Researcher: The target is a DinB superfamily protein from an unclassified Methylobacterium.

Target sequence: MLAGGRATTLTAARISLLLESIQAKRSELVAVIDDLQSRPSSGNAQVDWINADLCVDAIHGLGHIDQMLRLLEVMQPDTAIKDPPG

Starting minibinder sequence: SPEEERILREMQREAREIARDYLEEHGIRSERERERLARRVRASPELQRLLRDFAEFRYRHLRGPEARSLTHAFLLLQAHRFVRQVLAEERAA

Modeller: Every structure and outcome here is a prediction, and none rests on a measurement.

Researcher: In the binder's fourth helix, Arg81 rests against the target's Leu71. What does Arg81 to His do?

Modeller: It is predicted to be tolerated, and the starting design remains the parent sequence, the one each change is made in and judged against. Histidine also meets Leu71, which may be why little shifts.

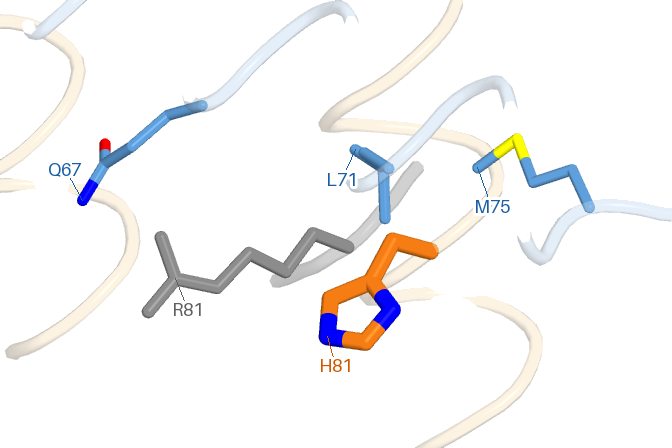
Arg81 to His near target Gln67, Leu71 and Met75, with the old side chain gray, the new one orange and target residues blue. Dashes in these pictures mark polar contacts in a single prediction; some don't hold up in repeat predictions, and the text doesn't count them.

Researcher: On the same helix, Leu76 lies against the target's Thr8 and Leu10. What about Leu76 to His?

Modeller: Expected affinity is about the same, so leucine stays. Histidine finds no steady partner, and the binder's Ile18 and Asp21 lose touch with Thr8. This suggests some latitude in how that target loop is held.

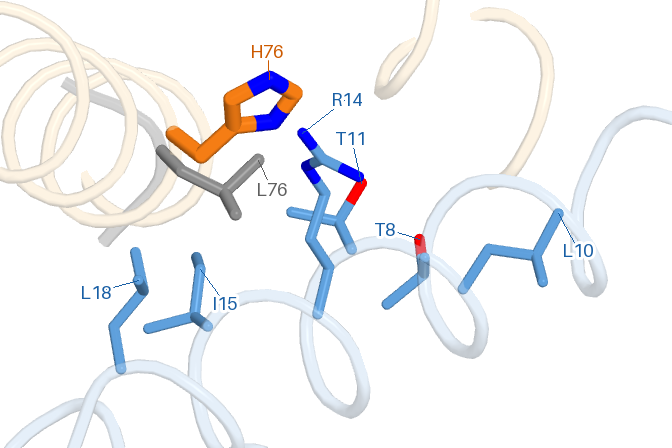
Leu76 to His, with target Thr8, Leu10, Arg14 and Leu18.

Researcher: Glu56, in the binder's third helix, only grazes the target's Asp57. How does Glu56 to Arg fare?

Modeller: It is expected to enhance affinity, and this design becomes the parent sequence. Arginine also makes little contact with Asp57 in this model, while binder Leu70 leaves target Ile22. The likely benefit is electrostatic: a positive side chain replaces a negative one near an aspartate, and charges can interact without close packing.

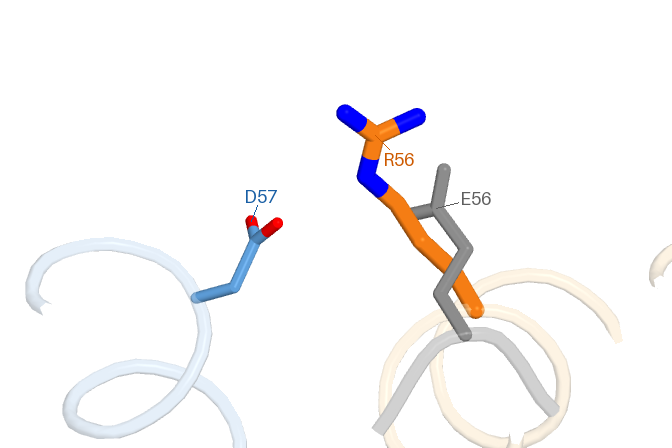
Glu56 to Arg beside target Asp57.

Researcher: With Arg56 in place, binder Arg81 still leans on target Leu71. What does Arg81 to His do here?

Modeller: The modelled interaction is essentially unchanged, and the parent sequence stands. Histidine again preserves the contact with Leu71.

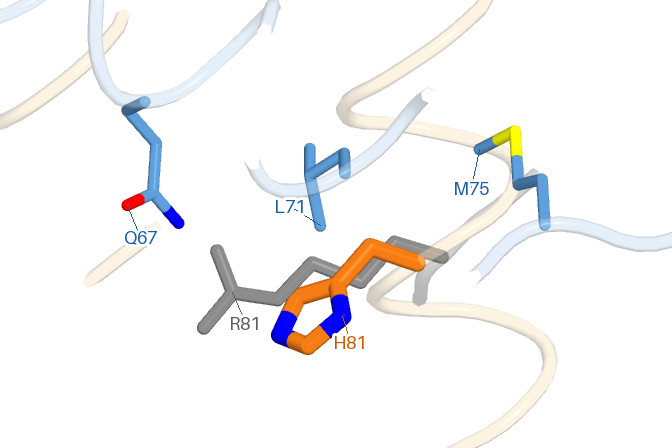
Arg81 to His, with target Gln67, Leu71 and Met75.

Researcher: His61, in the binder's third helix, sits against target Leu54, Asp57 and Ala58, and hydrogen bonds to the backbone of Leu54 and Ala58. What follows from His61 to Ile?

Modeller: This design is expected to be a stronger binder, so Ile61 is carried forward. Isoleucine covers the same residues without the hydrogen bonds. Binder Leu70 gains contact with target Met68, while binder Arg60 stops resting on Asp57. A branched hydrocarbon probably suits the nonpolar surface of Leu54 and Ala58 better than a polar ring does.

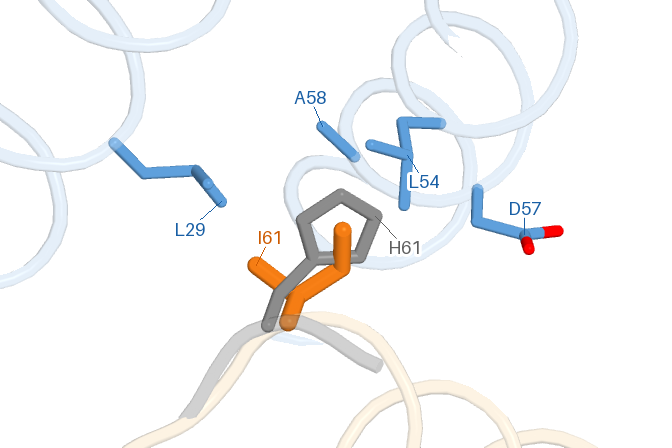
His61 to Ile among target Leu29, Leu54, Asp57 and Ala58.

Researcher: And Arg81 to His in the binder carrying Ile61, where the arginine touches target Leu71?

Modeller: Predicted affinity holds level, and arginine is retained. The histidine ring reaches Leu71 too, so that contact does not seem to need a full positive charge.

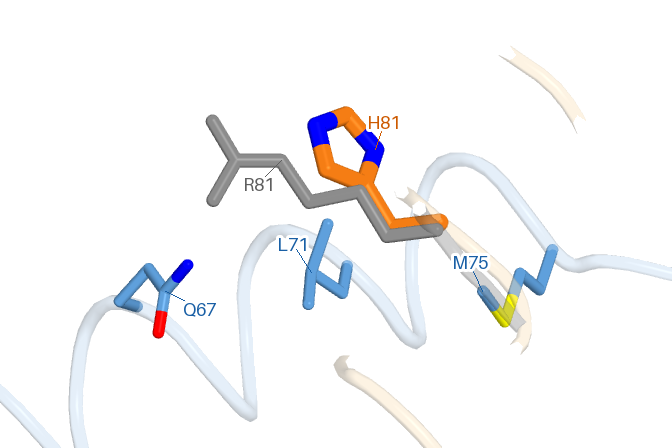
Arg81 to His alongside target Gln67, Leu71 and Met75.

Researcher: Binder Ile61 is nestled against target Leu54, Asp57 and Ala58. What happens with Ile61 to Lys?

Modeller: The modelled interaction gets much weaker, and isoleucine stays. Lysine only skims those residues and the target's Lys25 and Val32. Nearby contacts rearrange: binder Leu62 replaces Glu66 against Lys25, and binder Leu70 trades target Met68 for Ile22. Even with Asp57 close by, a charge is probably costly in this partly nonpolar patch.

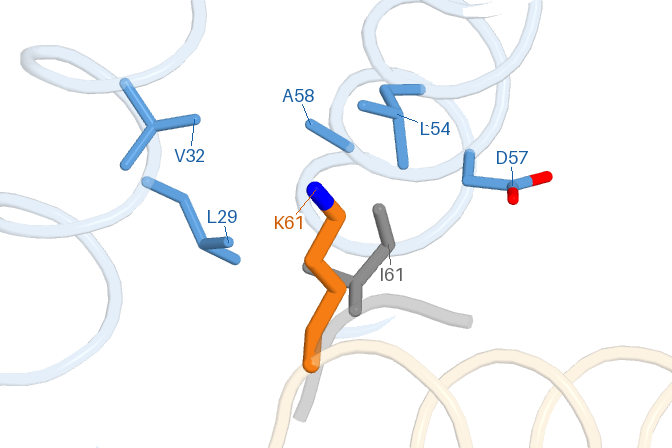
Ile61 to Lys, with target Val32, Leu54, Asp57 and Ala58.

Researcher: Phe74, in the binder's fourth helix, presses against target His64 and Met68. What about Phe74 to Thr?

Modeller: It is predicted to be severely damaging and is dropped. No reliable bound arrangement emerges, so new contacts cannot be described. Threonine is presumably too small to fill the ring's space, and it is also less favorable in a helix.

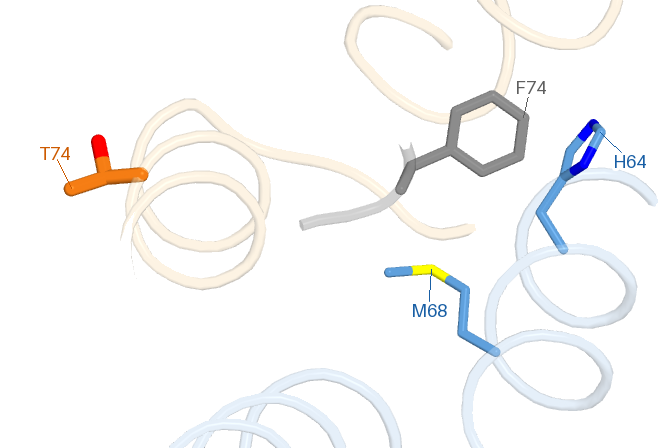
Phe74 to Thr, laid onto the parent sequence's pose, with target His64 and Met68.

Researcher: Further along that helix, His80 hydrogen bonds to the backbone of target Thr8 and touches Leu10 and Met75. How does His80 to Asn compare?

Modeller: It is predicted to be tolerated, but is not adopted. Asparagine keeps only the Leu10 contact. Binder Asp21 also parts from Thr8, and binder Phe74 from target His64. The histidine's hydrogen bond therefore appears dispensable.

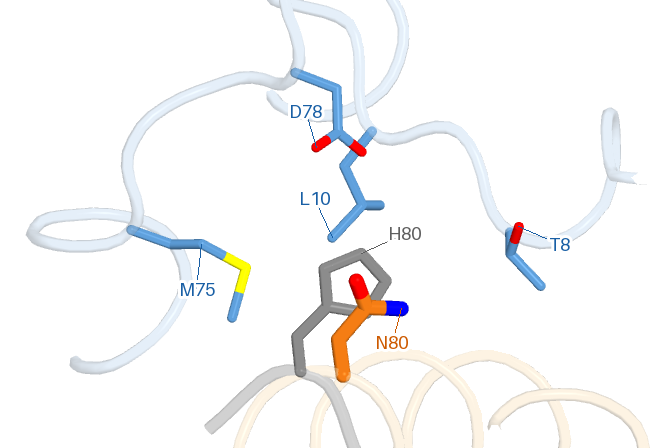
His80 to Asn near target Thr8, Leu10 and Met75.

Researcher: Gln78, also in the binder's fourth helix, hydrogen bonds to target Gln67. What does Gln78 to Lys do?

Modeller: It is expected to reduce affinity sharply, so glutamine remains. Lysine still bonds to Gln67, and binder Leu70 gains target Ile22. However, the binder's Asp21, His80 and Arg81 lose their packing with target Thr8, Leu10 and Leu71, respectively. The longer, charged side chain may keep its own partner while unsettling the helix's wider fit.

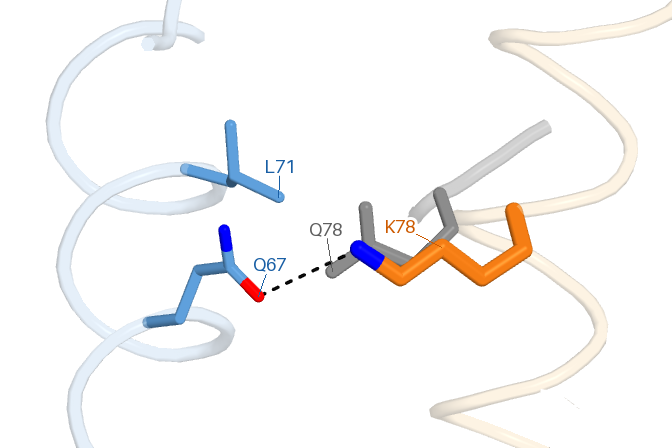
Gln78 to Lys beside target Gln67 and Leu71.

Researcher: Ala73, on that same binder helix, scarcely reaches target Leu18, Ile22 and Met68. What comes of Ala73 to Met?

Modeller: The modelled interaction is about as strong as before, and alanine stays. Methionine settles against target Leu18, Ser21, Ile22 and Lys25, and binder His26 gains a hydrogen bond to target Asp78. Meanwhile, binder Arg56, Glu66 and Phe74 lose packing with target Asp57, Lys25 and His64, respectively. The gains and losses may simply cancel.

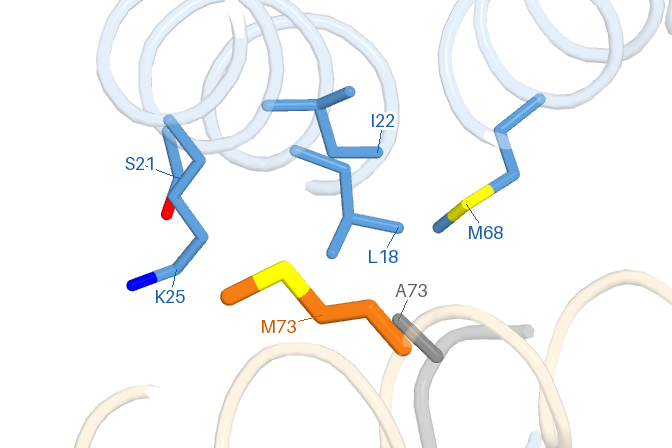
Ala73 to Met among target Leu18, Ser21, Ile22 and Lys25.

Researcher: What about Arg81 to Pro, where the binder meets target Leu71?

Modeller: That design is expected to be a far weaker binder and is set aside. It cannot be placed on the target with confidence. Proline lacks the backbone hydrogen that helical bonding needs, so it probably distorts the fourth helix, which supplies much of the interface.

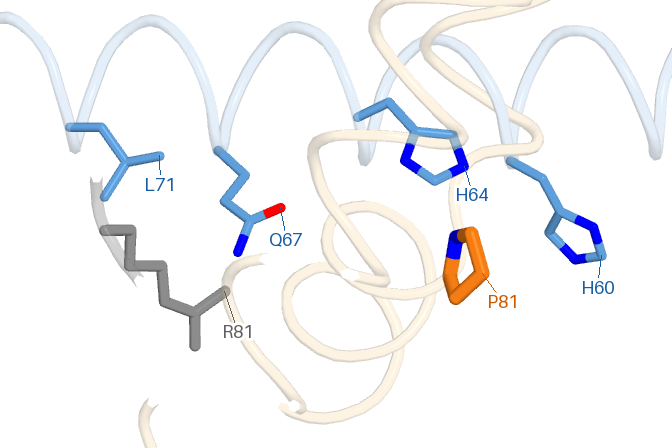
Arg81 to Pro, superimposed on the parent sequence's pose, with target His64, Gln67 and Leu71.

Researcher: And Arg81 to Leu, at that same contact with target Leu71?

Modeller: It is expected to reduce affinity, so arginine remains. The new leucine loses Leu71 and only brushes target Gln67, while binder Glu25 loses its hydrogen bond to target Thr9. Hydrophobicity alone seems insufficient, and the flat, polar groups of arginine and histidine may fit this spot better.

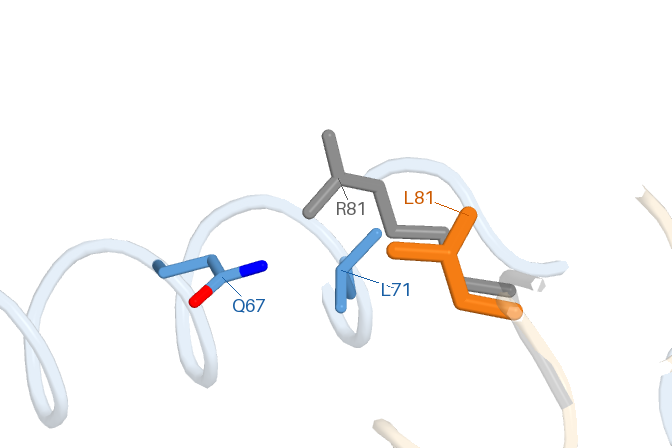
Arg81 to Leu near target Gln67 and Leu71.

Researcher: In the current parent sequence, binder Arg56 lies against target Asp57 and forms a salt bridge with it. What is the effect of Arg56 to Thr?

Modeller: The modelled interaction gets weaker, and Arg56 is kept. Short, neutral threonine has no lasting contact with the target. Together with the glutamate comparison, this suggests that arginine contributes reach and positive charge, beyond merely removing a repulsion.

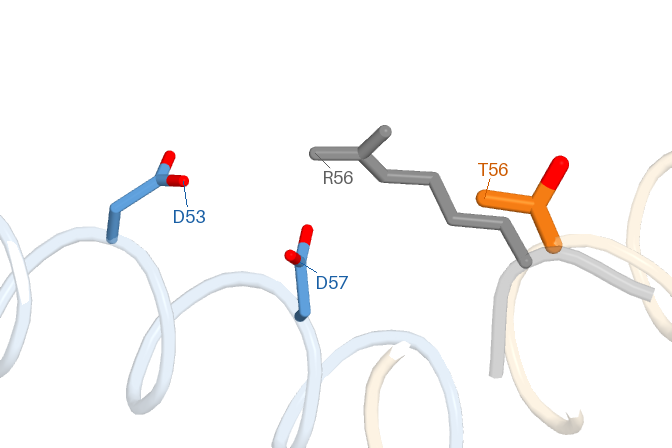
Arg56 to Thr, with target Asp53 and Asp57.

Researcher: Leu50, in the binder's third helix, makes only glancing contact with target His64 and Gln67. How about Leu50 to Asn?

Modeller: It is predicted to be damaging, and leucine stays. Asparagine sits more closely against His64, but binder Arg81 loses target Leu71. The contacts do not clearly explain the result; leucine may better support the binder's own helical fold.

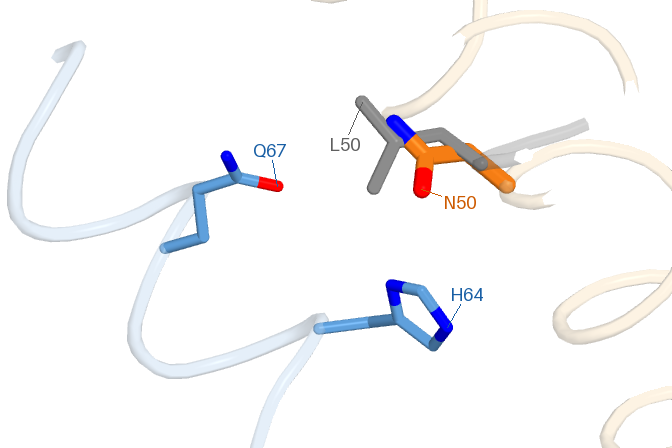
Leu50 to Asn beside target His64 and Gln67.

Researcher: The binder's own Asp53, a turn further along, hardly meets target His64. What does Asp53 to Gly do?

Modeller: It is predicted to be advantageous, and Gly53 joins the parent sequence. Contact with His64 stays marginal, and binder Phe74 leaves that residue. However, binder Phe57 gains target Ile65, and binder Arg60 rests on target Asp57 again. Removing the side chain may let the helix seat better, and it also takes a negative charge off a helix that faces target aspartates.

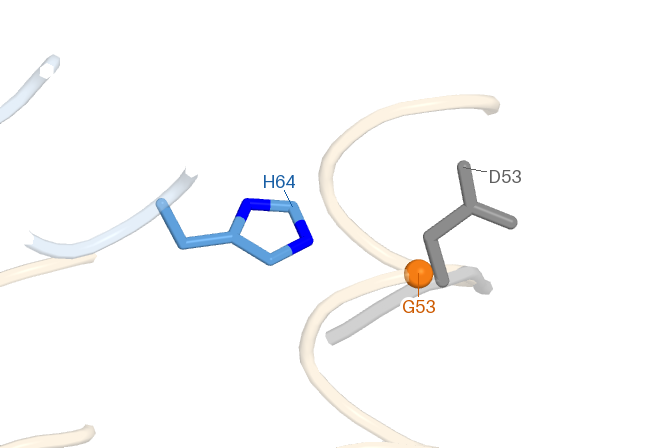
Binder Asp53 to Gly next to target His64.

Researcher: With Gly53 present, binder Arg81 still touches target Leu71. How does Arg81 to His fare now?

Modeller: It is predicted to be neutral, leaving the parent sequence as it is. Histidine holds Leu71, and binder Leu50 picks up target Gln67 without evident benefit. Arginine and histidine look interchangeable here in each background.

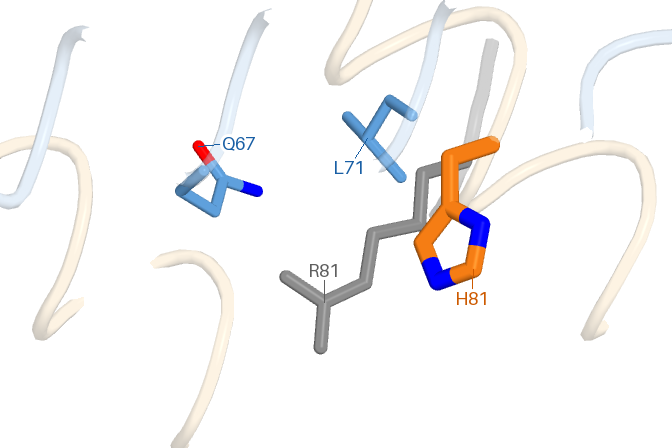
Arg81 to His, with target Gln67 and Leu71.

Researcher: Binder Gly53 is only just in contact with target His64. What happens with Gly53 to Tyr?

Modeller: It is expected to reduce affinity greatly, so glycine stays. Tyrosine merely grazes target His60 and His64. Binder Phe74 regains His64, but binder Arg60 and Leu70 lose their packing with target Asp57 and Ile65, respectively. The bulky ring plausibly prevents the close seating that glycine allows.

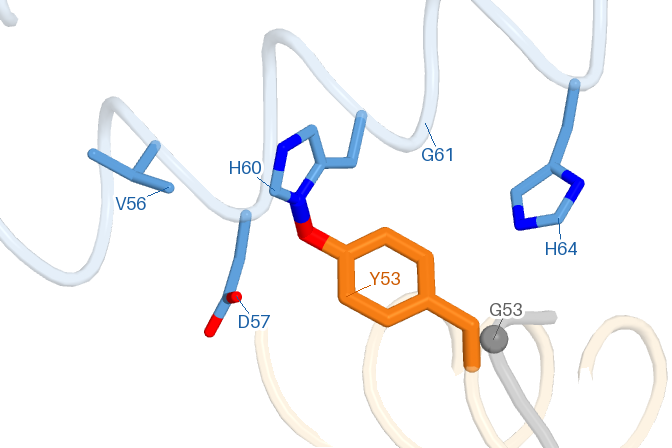
Gly53 to Tyr near target Asp57, His60, Gly61 and His64.

Researcher: Which design comes out best overall?

Modeller: The one combining Glu56 to Arg, His61 to Ile and Asp53 to Gly. It is expected to be a far stronger binder than the starting design, and its interface is modelled with confidence.

Final sequence: SPEEERILREMQREAREIARDYLEEHGIRSERERERLARRVRASPELQRLLRGFARFRYRILRGPEARSLTHAFLLLQAHRFVRQVLAEERAA

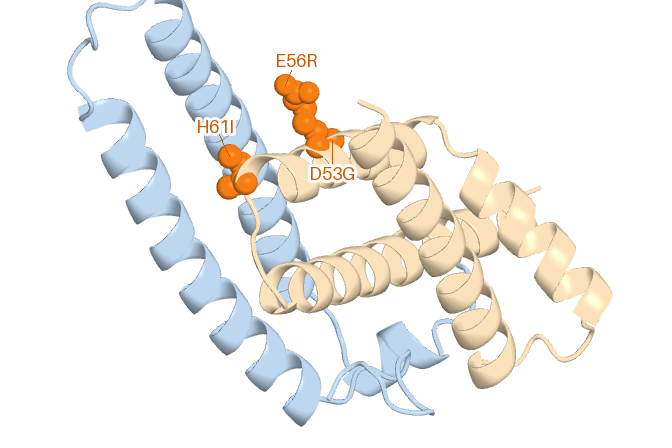
The whole final complex, with the target pale blue, the binder pale orange and the side chains that differ from the start as orange spheres.

Researcher: What does this target want from a binder?

Modeller: On the binder's third helix, the predictions favor positive charge next to nonpolar packing. Arg56 and Arg60 form salt bridges with the target's Asp53 and Asp57. Binder Ile61 covers target Leu54 and Ala58, and binder Phe57 meets target Leu29, Gly61 and Ile65. At binder position 53, glycine is favored over an acidic or bulky residue.

On the fourth helix, they favor a large hydrophobic Phe74 against target Met68, a neutral Gln78 bonding to target Gln67, and arginine or histidine at position 81 against target Leu71. Binder Leu70 and Leu77 add packing around Met68, though, like Phe57 and Arg60, they are never varied. Binder positions 73, 76 and 80 tolerate the changes tried.

The predictions argue against lysine at binder positions 61 and 78, threonine at 56 and 74, leucine or proline at 81, and asparagine in place of Leu50. A new or preserved local contact is not enough to favor a change, so each is best judged by how the whole interface fits.